A tyrosine juts from a leucine-lined helix of this phage holin from Bacillota, offering a broad aromatic face among mostly aliphatic neighbours. The binder is an 89-residue minibinder, two helices joined by a loop. All structures and effects described here come from a structural model, so they are plausible predictions that no experiment has checked.

Target: MFQYIAAHWIEWLFAAISGALFAAYRGLSKRLKTEVVKSQAINAAVLALLHDRLYQACQFYISRGYCTVGDRDNLEYMFKPYKALGGNGTGEELYNRCLALEYGPAERED

Starting binder: WLIIIRIIVRRVNRQTREQIKKLKSILKVLRRMLRRSPRGSRRTRRRWNRIIRRLLKLVKKLLRQVRQVRRLQRIVIILIILQQIFFWW

## Round 1: V76R+F86L

The swaps V76R+F86L, both in the binder's second helix, lower predicted affinity. Neither the starting design nor this variant can be placed reliably on the target, so contacts offer no explanation.

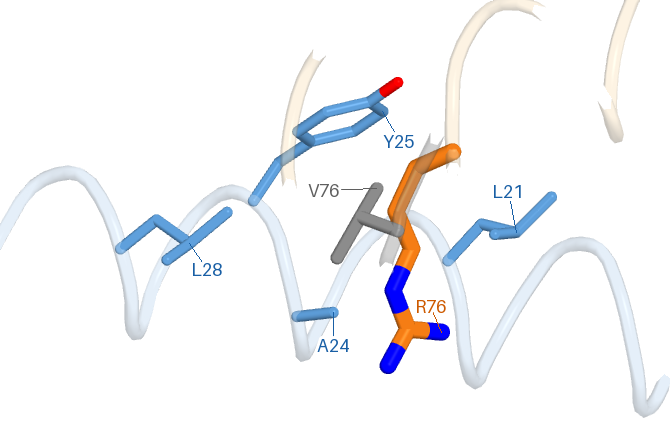
V76R near target L21, A24, Y25 and L28, with the old side chain gray, the new one orange and target residues blue. Only one of the repeated predictions is pictured each time, with dashes for its possible hydrogen bonds; the discussion ignores those that don't recur across predictions.

## Round 2: Q65E

Q65E, also in the second helix, is predicted to be neutral. An amide becomes a carboxylate, the binding mode remains uncertain, and the starting design stays.

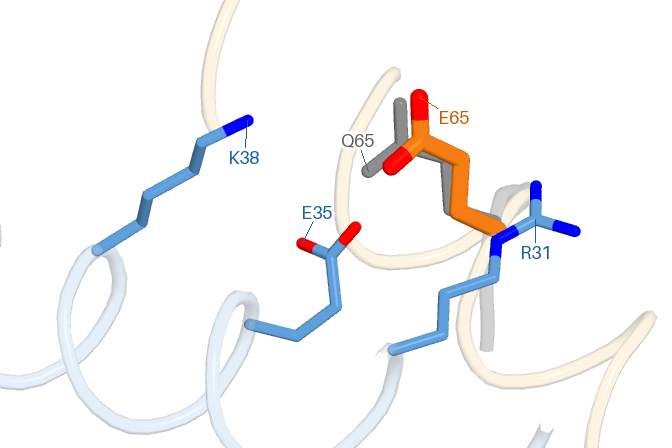
Q65E beside target R31, E35 and K38.

## Round 3: V29T+L62N

With V29T+L62N, one swap in each helix, predicted affinity is higher. A defined complex now emerges: binder T29 rests against target P81, and binder N62 hydrogen-bonds to both the backbone and side chain of target E35. Leucine's side chain cannot make those bonds, which may help fix the helix's register, though neither swap is tested alone. This becomes the best design so far.

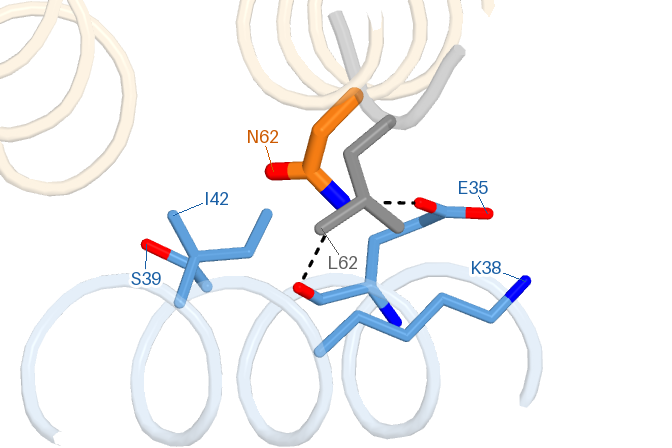
L62N with target E35, K38, S39 and I42.

## Round 4: L23A+R32H+V59R

L23A+R32H+V59R is predicted to be deleterious. Beforehand, L23 and R32 in the binder's first helix only graze target S39 and Y77, respectively, while V59 in the second sits against target I42. Afterwards the placement is uncertain. Forcing a charged arginine against isoleucine is a plausible cause, but the other swaps may contribute.

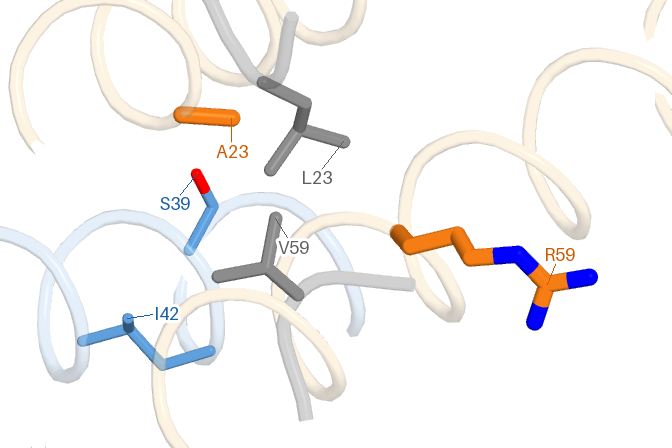
V59R and L23A near target S39 and I42, with the variant overlaid on the earlier design's pose.

## Round 5: Q19K+L30M+Q73M

Predicted affinity is lower for Q19K+L30M+Q73M. In the first helix, binder Q19 contacts target V36 and hydrogen-bonds to S39, and binder L30 meets target V46. In the second, Q73 lies against target L28. Altering all three leaves no dependable binding mode, and the blame cannot be apportioned.

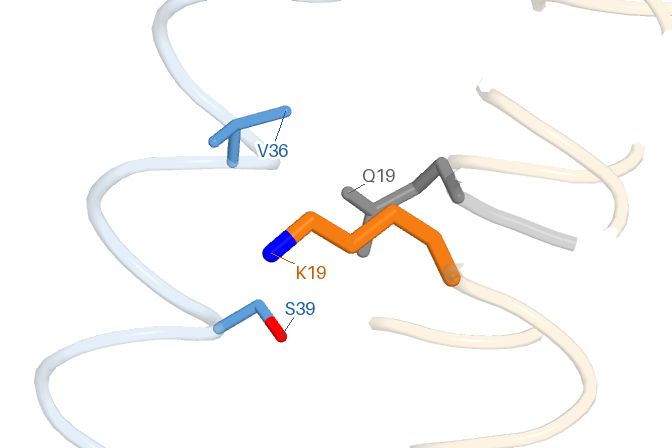
Q19K beside target V36 and S39.

## Round 6: I8K+R36Q

I8K+R36Q leaves predicted affinity about the same. Either side chain at first-helix position 8 reaches target Y25. In the loop, R36 forms a salt bridge with target D73 and engages Y77 through packing and a backbone hydrogen bond, whereas Q36 merely brushes target R53, N74 and Y77. Binder V66 gains contact with target E35, so the losses may be offset or simply minor. Neither swap is kept.

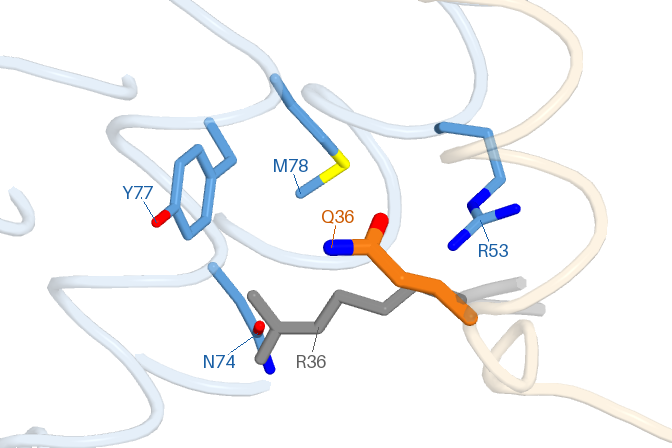
R36Q near target R53, N74, Y77 and M78, with the old binder overlaid on the new pose.

## Round 7: L30F

On its own, L30F in the first helix lowers predicted affinity. Leucine fits against target V46, but with phenylalanine the binder no longer docks convincingly. Both are hydrophobic, so the likely problem is shape: a broad, rigid ring may not fit here.

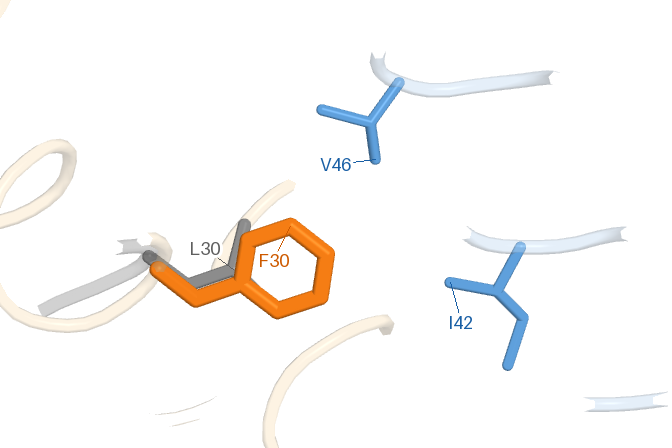
L30F with target I42 and V46.

## Round 8: R36H

The loop swap R36H is predicted to be neutral and is not retained. Histidine still leans on target Y77 but loses the backbone hydrogen bond and the salt bridge to target D73, while binder V76 picks up target Y25. Two different replacements now suggest that the salt bridge is dispensable.

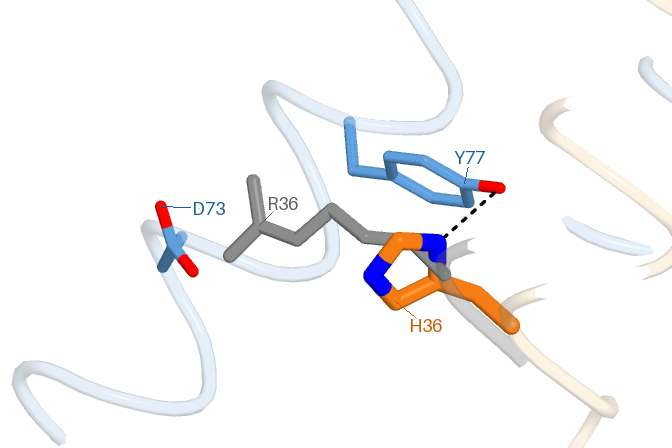
R36H beside target D73 and Y77.

## Round 9: I80M

Predicted affinity hardly moves with I80M, late in the second helix. Methionine settles against target L21, which isoleucine only skims, and binder V66 again reaches target E35. The added contact brings no evident benefit, so I80 stays.

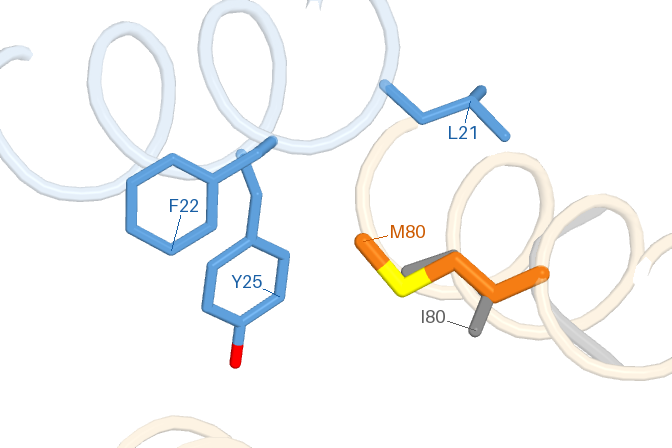
I80M near target L21, F22 and Y25.

## Round 10: L72Q

L72Q, in the second helix, is predicted to be neutral. Both residues lie against target L28, and glutamine's methylenes probably supply enough nonpolar surface to stand in for leucine. The best design so far is still that of round 3.

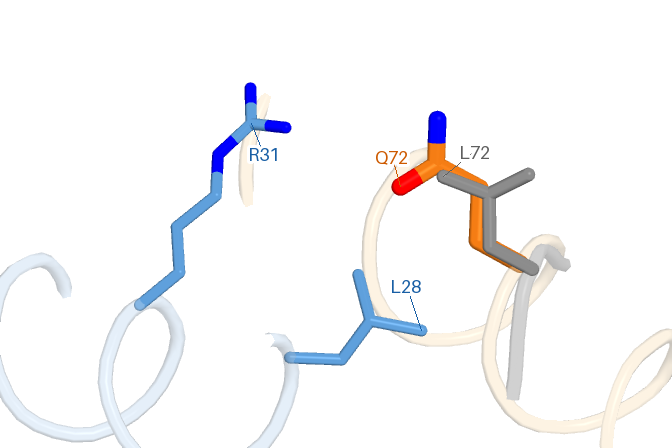
L72Q with target L28 and R31.

## Round 11: Q15W+P38G

The pair Q15W+P38G is predicted to be deleterious. Binder Q15, in the first helix, lightly touches target L32, and loop residue P38 sits against target R53; the variant has no trustworthy placement. Tryptophan may crowd the interface, or glycine may loosen a loop that proline stiffens. This round cannot separate the two.

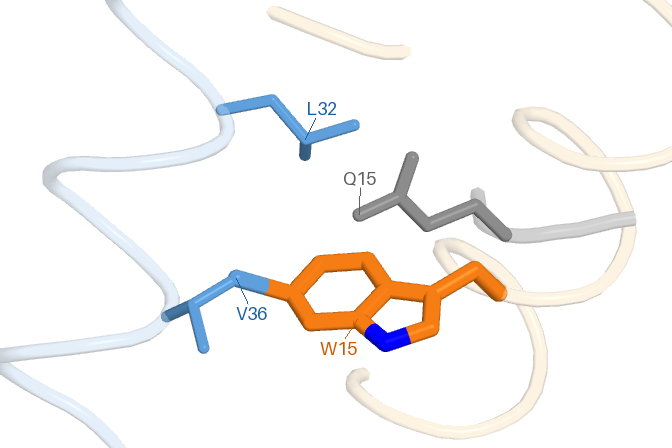
Q15W beside target L32 and V36.

## Round 12: S25Y

S25Y, in the first helix, gives higher predicted affinity. Serine makes no consistent target contact, whereas the binder's new tyrosine spreads across target P81, A84 and L85. Its ring probably helps by covering a nonpolar patch beyond serine's reach. Binder T16 and V66 also gain contacts with target L32 and E35, respectively. The swap is carried forward.

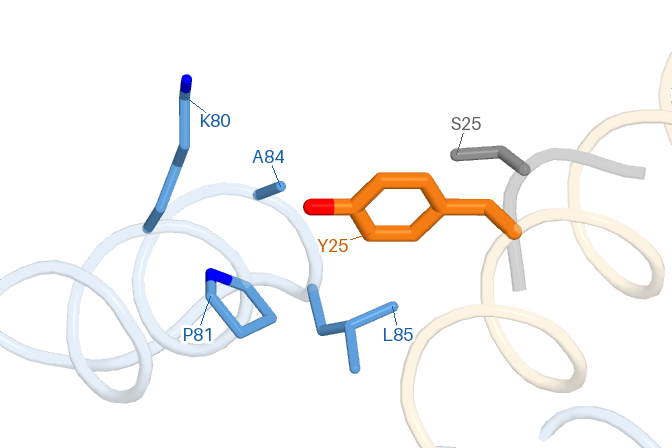
S25Y with target K80, P81, A84 and L85.

## Round 13: L79R

With L79R in the second helix, predicted affinity is essentially unchanged. Arginine preserves the contact with target L21, presumably using its aliphatic stem while its charge stays in solvent. The design keeps leucine.

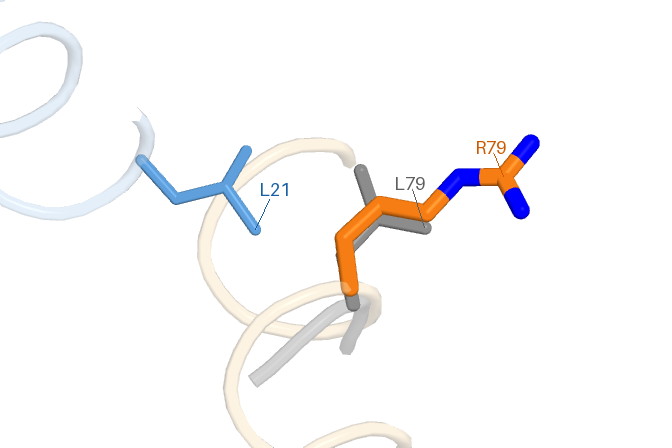
L79R beside target L21.

## Round 14: Q83H

Q83H, near the binder's C-terminus, is predicted to be neutral and is set aside. Both side chains touch target F14 and hydrogen-bond to S18. Histidine gives up glutamine's bond to the F14 backbone but adds packing against target I17 and L21, apparently an even trade.

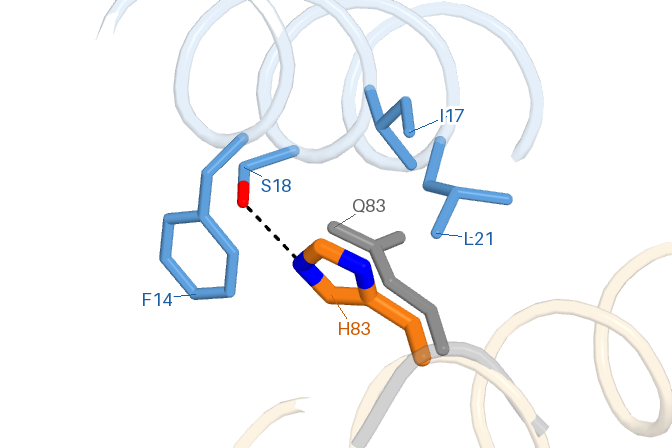
Q83H among target F14, I17, S18 and L21.

## Round 15: R32M

R32M, late in the first helix, is predicted to be beneficial. Methionine lies against target Y77, as arginine does by this stage, and the new contacts appear nearby. Binder T29 reaches target L50, while binder M33 gains packing and a backbone hydrogen bond with target R53. Removing a positive charge may let this segment settle closer to R53. This is now the best design so far.

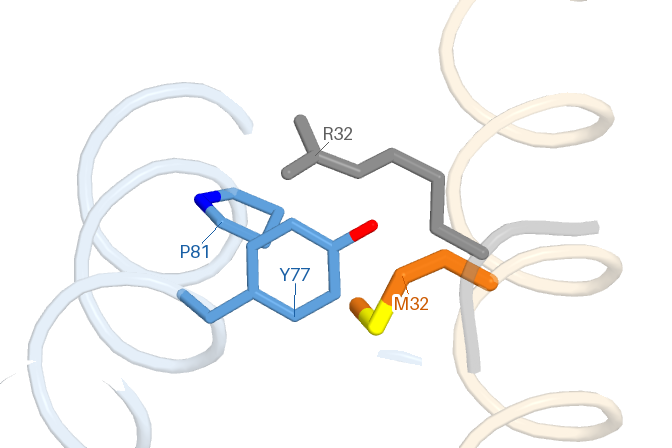
R32M near target Y77 and P81.

## Round 16: I8L+W48N+Q83N

Predicted affinity is higher with I8L+W48N+Q83N. Binder position 8 only grazes target Y25, before and after. Early in the second helix, N48 surrenders tryptophan's packing against target L49 and D52, keeping just a glancing contact with L49. At the far end, N83 retains the hydrogen bonds to target S18 and the F14 backbone, and adds contact with I17.

Elsewhere, binder Q73 gains a hydrogen bond to target S29, and binder V76 meets target L21 and Y25. The second helix may therefore be seated better, though no single swap can take the credit. All three are kept.

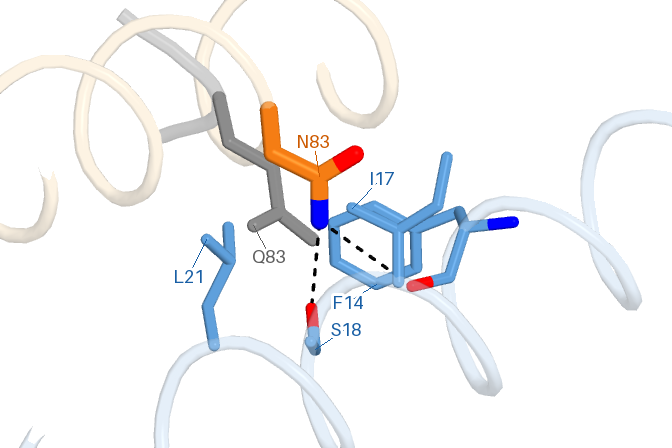
Q83N among target F14, I17, S18 and L21.

## Round 17: I51L+I80V+F87Q

Together, the second-helix swaps I51L+I80V+F87Q are predicted to be neutral. Binder L51 makes fuller contact with target L49, V80 still meets target L21, and Q87 keeps target F14 but loses E11. Small gains and losses may cancel, and the swaps are not adopted.

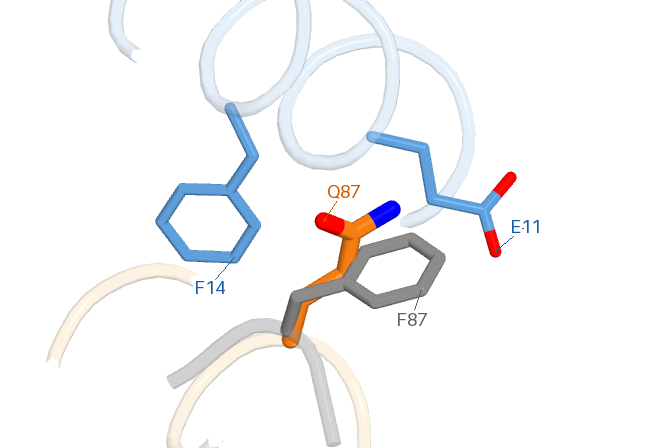
F87Q beside target E11 and F14.

## What the target wants

The best design overall comes from round 16 and carries I8L+S25Y+V29T+R32M+W48N+L62N+Q83N. Its predicted affinity is far higher than the starting design's, and its interface is modelled with confidence.

Final binder: WLIIIRILVRRVNRQTREQIKKLKYILKTLRMMLRRSPRGSRRTRRRNNRIIRRLLKLVKKNLRQVRQVRRLQRIVIILIILNQIFFWW

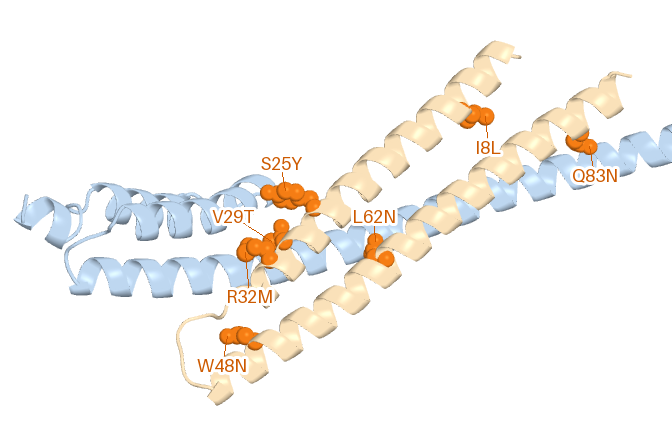
The final complex, with the target pale blue, the binder pale orange and side chains that differ from the start as orange spheres.

On the binder's first helix, the predictions favor uncharged side chains of the right shape. The clearest evidence, from single swaps, supports tyrosine at 25 over target P81, A84 and L85, methionine at 32 against target Y77, and leucine at 30 against target V46. Binder T29 and M33 extend this surface, and Q19 adds a hydrogen bond to target S39.

Along the second helix, they favor nonpolar packing punctuated by amides. Binder L58 and V59 cover target I42, V69 meets target L28, and V76 meets target L21 and Y25. Binder N62, Q73 and N83 hydrogen-bond to target E35, S29 and S18, respectively, although support for these particular residues comes from combined swaps. Binder positions 36, 72, 79 and 80 tolerate the replacements tried.

The predictions argue against phenylalanine at binder position 30. Less certainly, they also discourage arginine at 59, tryptophan at 15, glycine in place of the loop's P38, and disturbing Q19, L30 and Q73 together.